Q: How can a binder fit a surface that mixes charged side chains, small hydrophobic patches and exposed loop backbone? That is the problem posed by this site on a bacterial nucleotidyltransferase family protein.

The target sequence is: MSSDISEKTLVALAKALRAAKLDAIVIGNCASMLNGAPVTTQDIDLLIRDTRPNRRKLVRFADEIGGSVPMPVSGLSKVEWIEGRLAVPVEIHYDRISGGLTFSSVRSRAQIVAVGDEKLRVAALVDVIRSKQAAGRPKDRAVLPILRDTLAVKKRLEEGM

The starting minibinder, with 70 residues, is: NEELAEELAEREGETPEQKKARYIRRLKHFYKQYLKVKEYYKDNPTPEIKDQLEILEEVYKELLAEYEAI

The predicted pose of the binder on its target:
Amino acid sequence: MSSDISEKTLVALAKALRAAKLDAIVIGNCASMLNGAPVTTQDIDLLIRDTRPNRRKLVRFADEIGGSVPMPVSGLSKVEWIEGRLAVPVEIHYDRISGGLTFSSVRSRAQIVAVGDEKLRVAALVDVIRSKQAAGRPKDRAVLPILRDTLAVKKRLEEGM
Amino acid sequence: NEELAEELAEREGETPEQKKARYIRRLKHFYKQYLKVKEYYKDNPTPEIKDQLEILEEVYKELLAEYEAI
Repeated sequence: MSSDISEKTLVALAKALRAAKLDAIVIGNCASMLNGAPVTTQDIDLLIRDTRPNRRKLVRFADEIGGSVPMPVSGLSKVEWIEGRLAVPVEIHYDRISGGLTFSSVRSRAQIVAVGDEKLRVAALVDVIRSKQAAGRPKDRAVLPILRDTLAVKKRLEEGM
Repeated sequence: NEELAEELAEREGETPEQKKARYIRRLKHFYKQYLKVKEYYKDNPTPEIKDQLEILEEVYKELLAEYEAI
């Protein structure tokens, strides 16, 4: 049985983000899936700005999904994992992702995707591809052909061919 | 792990008394989180953890105010 993220999980995610008023962009494989790519994922990745107001909103978000923001650890990593009552964990990325992509740049190209009666802001597929290409992990390289094929189809549809 | 969506749907019919009870559980669980960070801070007094403690205090006050407005 495939472990796809369900629509119910995405609706719950969207509701929690709205309740917390947290301006977050869905990135990674969840964004790939929401862009129409035939991929699966075991977590939700979110990109946010690292500001004090957003740190407060993230605490509210974690509370809304029945979890908590983990202890801030010393070191260079800014990635945090929130385990709550969603079916999958949520990984938080601050300010930028691989490929020289800032929050502002990703947000400028992001699309609003309906999930049930809720909405999610989702990174454009070009940004997901750029980030995975720059990260270069074996799992990222494995999905790039599928993502590039998906992008080509989307571009043809947008051109009205 | 449990689907959050079912709990959110149950909230639509909740009375003020049921909402107060839910908030008391949220406040208790949130306070446990705060105590955990506070204990960690004793041995790890970094600016990042101090900042986290201040944020948790601010959010706790927000949740408490929401509870009191029920």

A: It has to cover nonpolar atoms while leaving polar groups with partners or water. The binder's first helix lies against target A12, I65 and R85. Its second and third helices meet the target helix bearing R52, R56 and R60, and the loop from S68 to P72. All structures and binding effects here are computed predictions, not experimental measurements.

Q: What does A5E do in the binder's first helix?

A: Predicted affinity stays about the same. Alanine only grazes target K8 and the longer glutamate rests against it, but without a salt bridge. The starting design remains the running best.

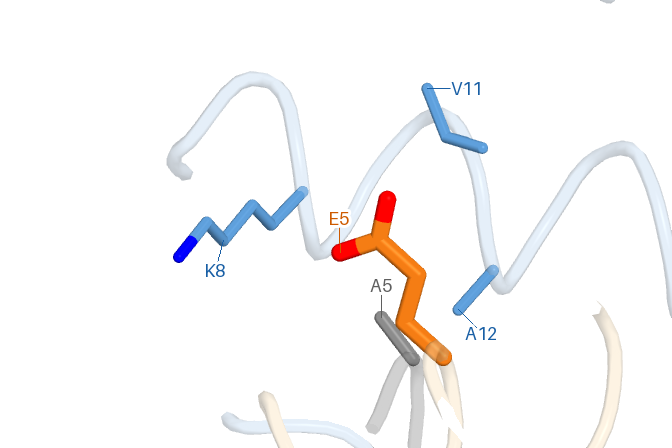
A5E beside target K8, V11 and A12, with the old side chain gray, the new one orange and target residues blue. The close-ups each come from a single predicted structure, whose polar contacts are dashed; the description keeps to bonds found in a majority of the models.

Q: What about E54D with I55E in the third helix?

A: This variant is predicted to bind more weakly. Target R52 loses its salt bridges to binder positions 54 and 58, along with its packing against 55. Either the shorter acid or the loss of hydrophobic isoleucine could be responsible.

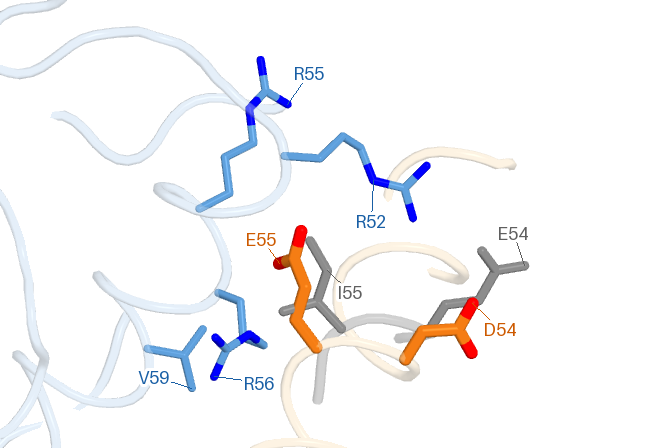
E54D and I55E near target R52, R55, R56 and V59.

Q: And R11G in the first helix with E66R in the third?

A: Predicted affinity falls. Salt bridges to target E64 and R60 disappear, the binder shifts, and its first helix loses further contacts. Glycine may loosen that helix, and arginine may repel target R60, but the effects are not separated.

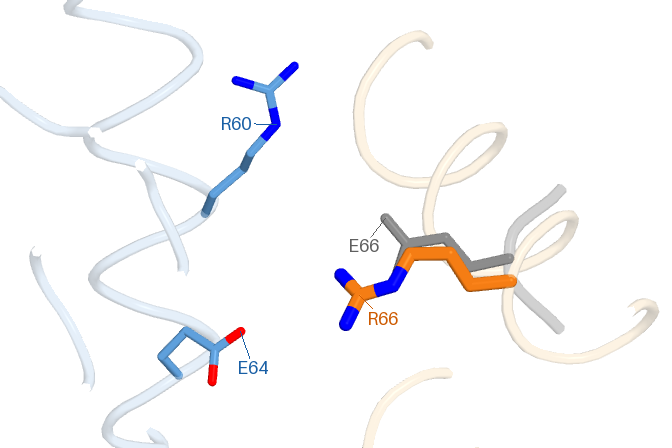
E66R with target R60 and E64.

Q: How do N1S and L4F fare at the binder's N-terminal end?

A: They bring a predicted gain and become part of the running best. Where asparagine brushed target L86, serine sits against A87. Phenylalanine keeps leucine's contacts with target I65, R85 and L86 but gives up A12. The broad ring may suit this patch, though neither substitution can take sole credit.

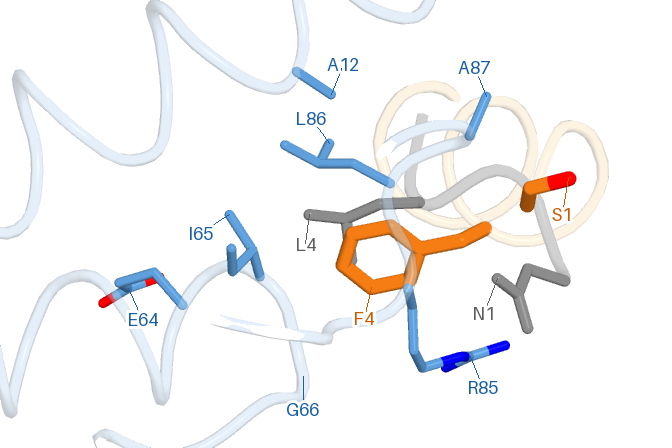
N1S and L4F among target A12, I65, R85, L86 and A87.

Q: What happens with V59D in the binder's third helix?

A: The predicted loss is large. Valine lay against target V59 and R60, whereas the variant cannot be placed reliably on the target. Burying a carboxylate against nonpolar atoms is probably too costly, even with arginine nearby.

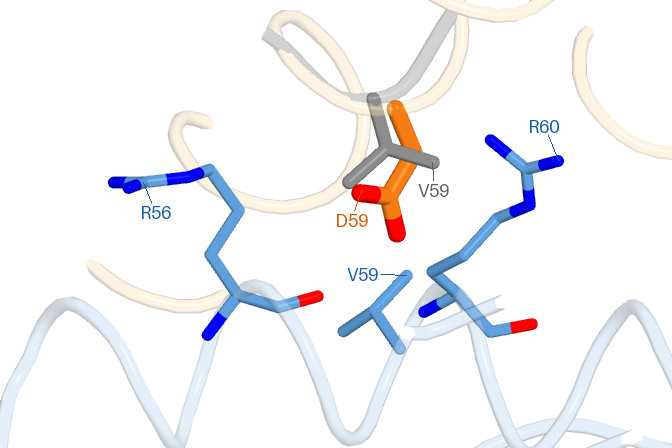
Binder V59D laid onto the earlier design's pose, with target R56, V59 and R60.

Q: And I55V, one turn earlier?

A: Predicted affinity falls. Isoleucine spans target R52, R55, R56 and V59, while valine reaches only R52 and R56. Binder E54 also loses its salt bridge to R52. Both side chains are hydrophobic and branched, so reach seems to matter.

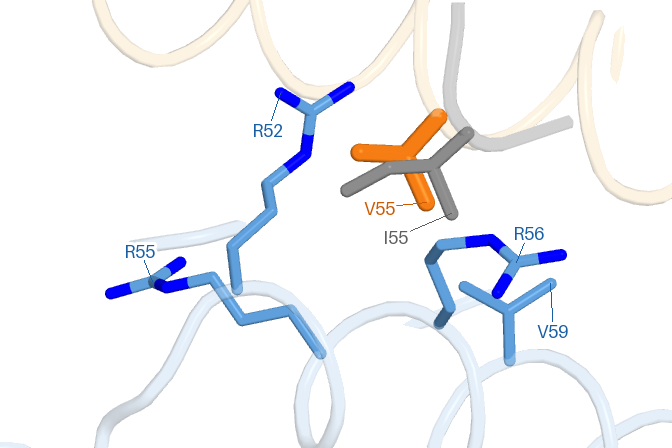
I55V facing target R52, R55, R56 and V59.

Q: What if both positions change, as I55S and V59F?

A: The variant is predicted to bind far more weakly. Serine retains only target R56, while phenylalanine keeps target V59 and R60 and adds D63. Lost packing at 55 fits the I55V result, though the bulky ring may also contribute.

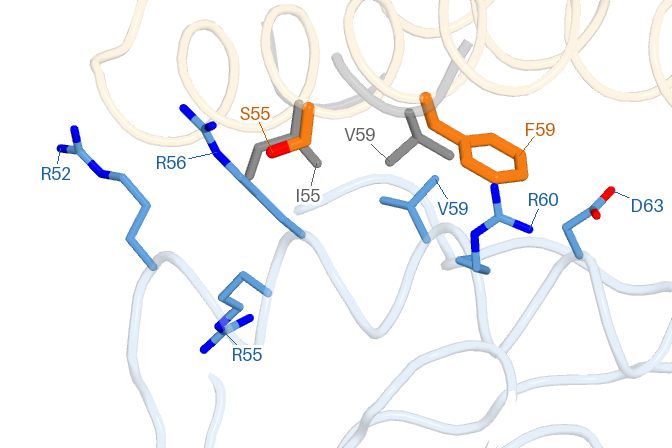
I55S and V59F with target R52, R55, R56, V59, R60 and D63.

Q: What does V37F do in the second helix?

A: Predicted affinity is essentially unchanged, so valine stays. The ring extends contact from target M71 to V69 and P72, but binder E54 and E58 each lose a contact with a target arginine. These changes may offset one another.

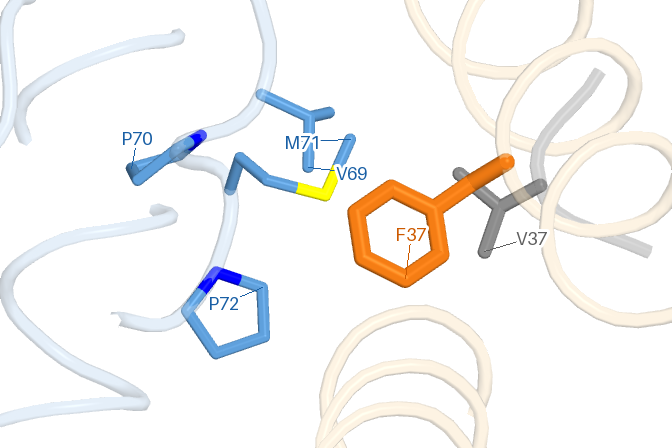
V37F beside target V69, P70, M71 and P72.

Q: And Q33H in the same helix?

A: Predicted affinity rises, and H33 joins S1 and F4 in the running best. Histidine preserves glutamine's packing against target S68 and adds a hydrogen bond to the V69 backbone. Its stiffer ring plausibly holds a polar nitrogen where the loop can use it. Binder L56 also regains contact with target V59.

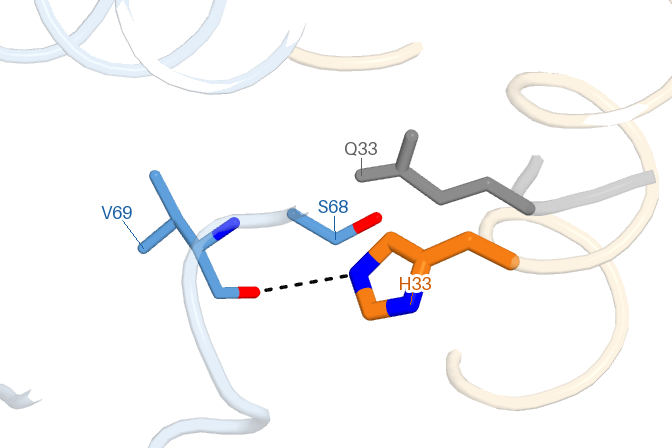
Q33H with target S68 and V69.

Q: How about I49A with Q52L in the third helix?

A: There is no clear predicted change. Alanine nearly loses isoleucine's contact with target P72, while leucine keeps glutamine's contact there and adds V69. Packing seems merely redistributed, and neither substitution is kept.

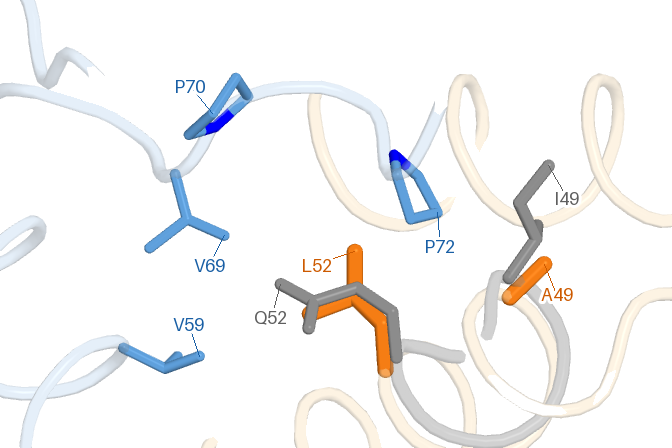
I49A and Q52L near target V59, V69, P70 and P72.

Q: And I49L with Q52L?

A: Predicted affinity again holds level, and the running best stands. Both positions touch target P72 before and after, suggesting that its ring accepts several kinds of neighbor.

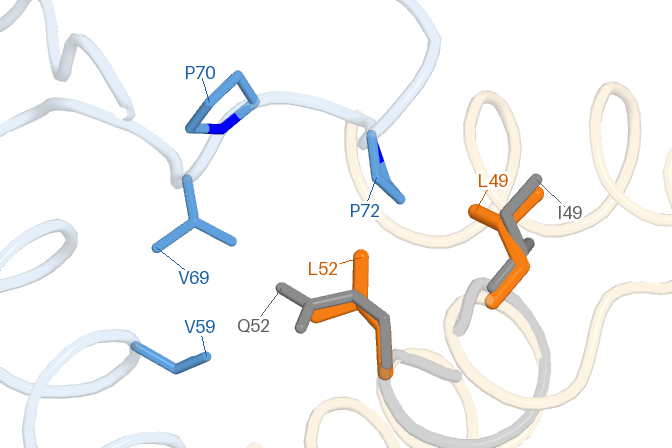
I49L and Q52L near target V59, V69, P70 and P72.

Q: What comes of A5Y in the first helix with L63H in the third?

A: The variant is predicted to bind about as tightly and is not adopted. Tyrosine reaches beyond target K8 to T9, A12 and L86, hydrogen bonding to T9 and the A87 backbone. Histidine trades packing against target R60 for a hydrogen bond to D63. Meanwhile, binder S1 loses a backbone hydrogen bond to target R85, and binder F30 leaves D63, possibly cancelling any benefit.

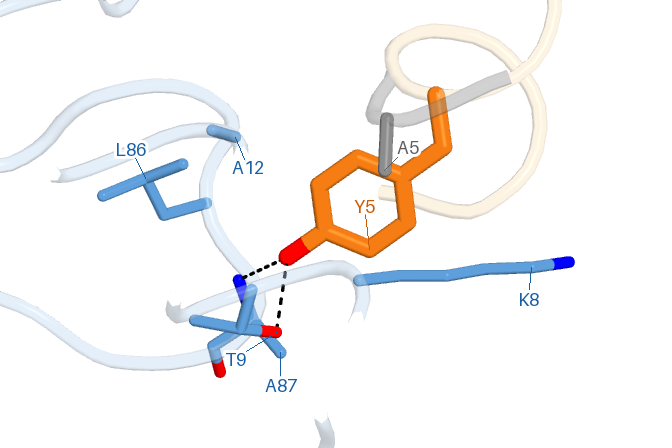
A5Y among target K8, T9, A12, L86 and A87.

Q: What about E7M in the first helix with V37L in the second?

A: Predicted affinity falls sharply. Methionine gives up the salt bridge to target R85 and finds no lasting partner, while leucine touches target M71 as valine did. The missing charge may matter, but these contacts do not readily explain so large a drop.

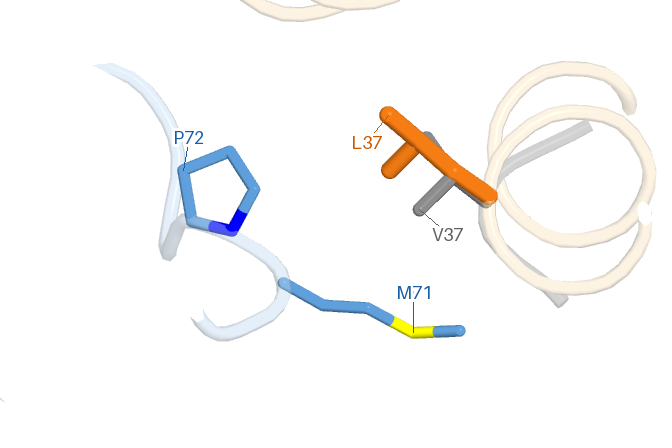
V37L beside target M71 and P72.

Q: And I49Y with L63M, both in the third helix?

A: The result is a predicted loss. Tyrosine stays against target P72 and adds a hydrogen bond to its backbone, while methionine extends from target R60 to D63. Binder F30 loses D63, but the contacts offer no clear explanation.

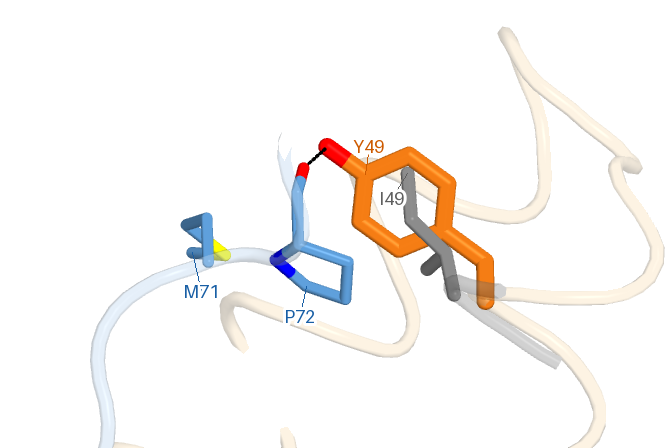
I49Y with target M71 and P72.

Q: How does that helix respond to E54P with E66V?

A: Binding is predicted to be much weaker, with no dependable arrangement of the complex. Binder E54 only skimmed target R52, whereas E66 formed a salt bridge with R60. Proline may disrupt the helix, and valine cannot replace the charge pair.

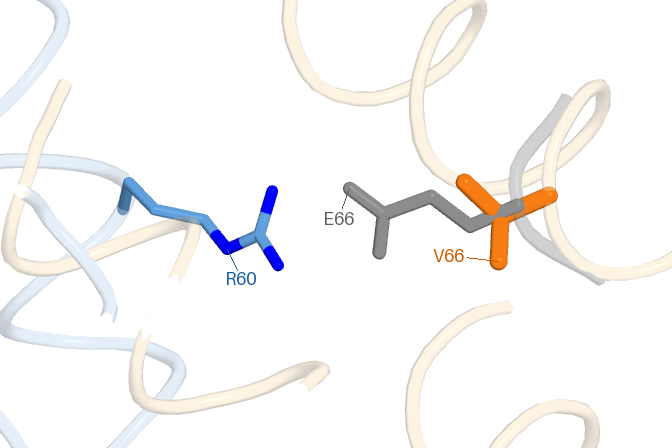
E66V laid onto the earlier design's pose, with target R60.

Q: What does E66Y do alone?

A: It produces a large predicted loss. The salt bridge to target R60 goes, and tyrosine makes no stable contact in its place. Distant binder residues S1 and F4 lose contacts too, suggesting that the acid helps seat the whole binder.

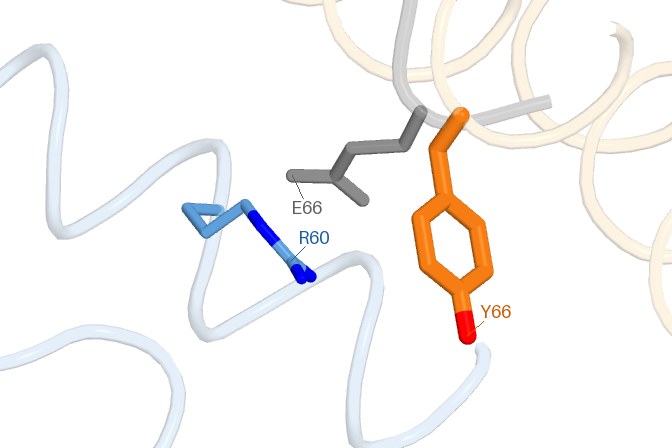
E66Y with target R60.

Q: And Q52L by itself?

A: Predicted affinity hardly moves, so glutamine remains. Leucine adds target V69 to the existing P72 contact, but as in both paired variants, a more hydrophobic side chain shows no advantage.

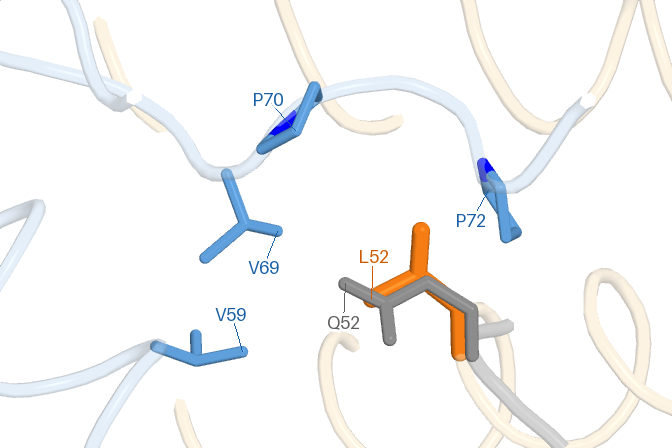
Q52L near target V59, V69, P70 and P72.

Q: What about A9D in the first helix?

A: It is predicted to be neutral and is not kept. Aspartate turns a glancing contact with target K15 into a salt bridge. The attraction may only repay the cost of drawing both charges away from water.

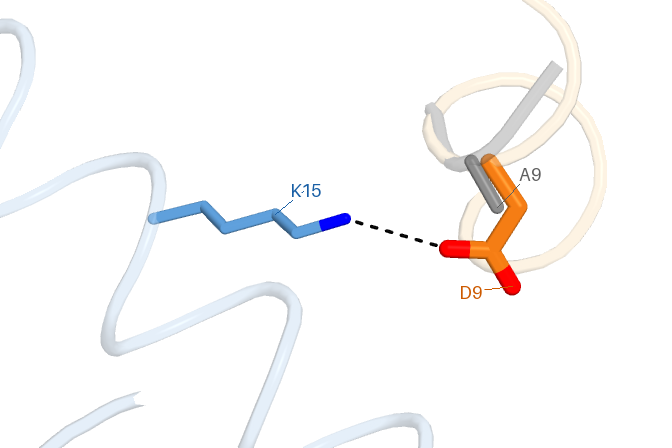
A9D beside target K15.

Q: And A5E together with A9I?

A: This variant is predicted to bind more tightly and becomes the running best. Where alanine scarcely met target K15, isoleucine lies against K8, V11, A12 and K15, whose nonpolar groups and lysine stems plausibly suit it. Glutamate extends from target K8 to T9, A12 and L86, hydrogen bonding to T9 and the A87 backbone. A5E alone was neutral in the starting design, which hints at a role for I9 or cooperation, but I9 is never isolated. Binder E7 loses its salt bridge to target R85, so that pair appears dispensable here.

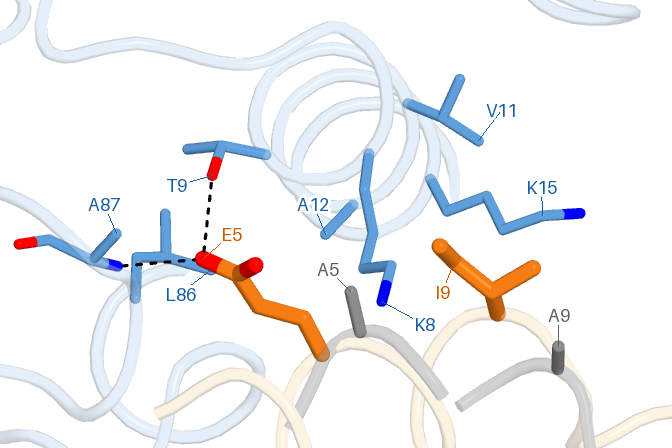
A5E and A9I among target K8, T9, V11, A12, K15, L86 and A87.

Q: Which design is best overall?

A: The one carrying N1S, L4F, A5E, A9I and Q33H. It is predicted to bind far more tightly than the start, with a confidently modelled interface.

Its sequence is: SEEFEEELIEREGETPEQKKARYIRRLKHFYKHYLKVKEYYKDNPTPEIKDQLEILEEVYKELLAEYEAI

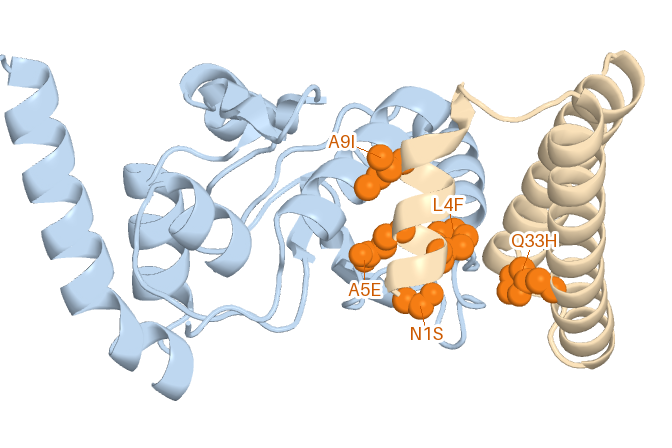
The final complex, with the target pale blue, the binder pale orange and side chains that differ from the start as orange spheres.

Q: What does this target want from a binder?

A: The predictions favor a hydrophobic center flanked by acids on the binder's third helix. I55 and V59 cover target V59 and the neighboring arginines, while E58, E62 and E66 pair with the charges of target R52, R56 and R60. Among those acids, the evidence is strongest for E66. On the second helix they favor H33, which can hydrogen bond to the target's loop backbone. At the N-terminal end they favor small, polar S1 with aromatic F4, and hydrogen-bonding E5 with hydrophobic I9, each supported as a pair.

They argue against shortening binder I55, putting an acid at 59 or replacing the acid at 66. Glycine or proline within helices, and E7M with V37L, also warrant caution, though that evidence comes from combined substitutions. Extra contacts at binder positions 37, 49, 52 and 63 bring no predicted gain in these variants.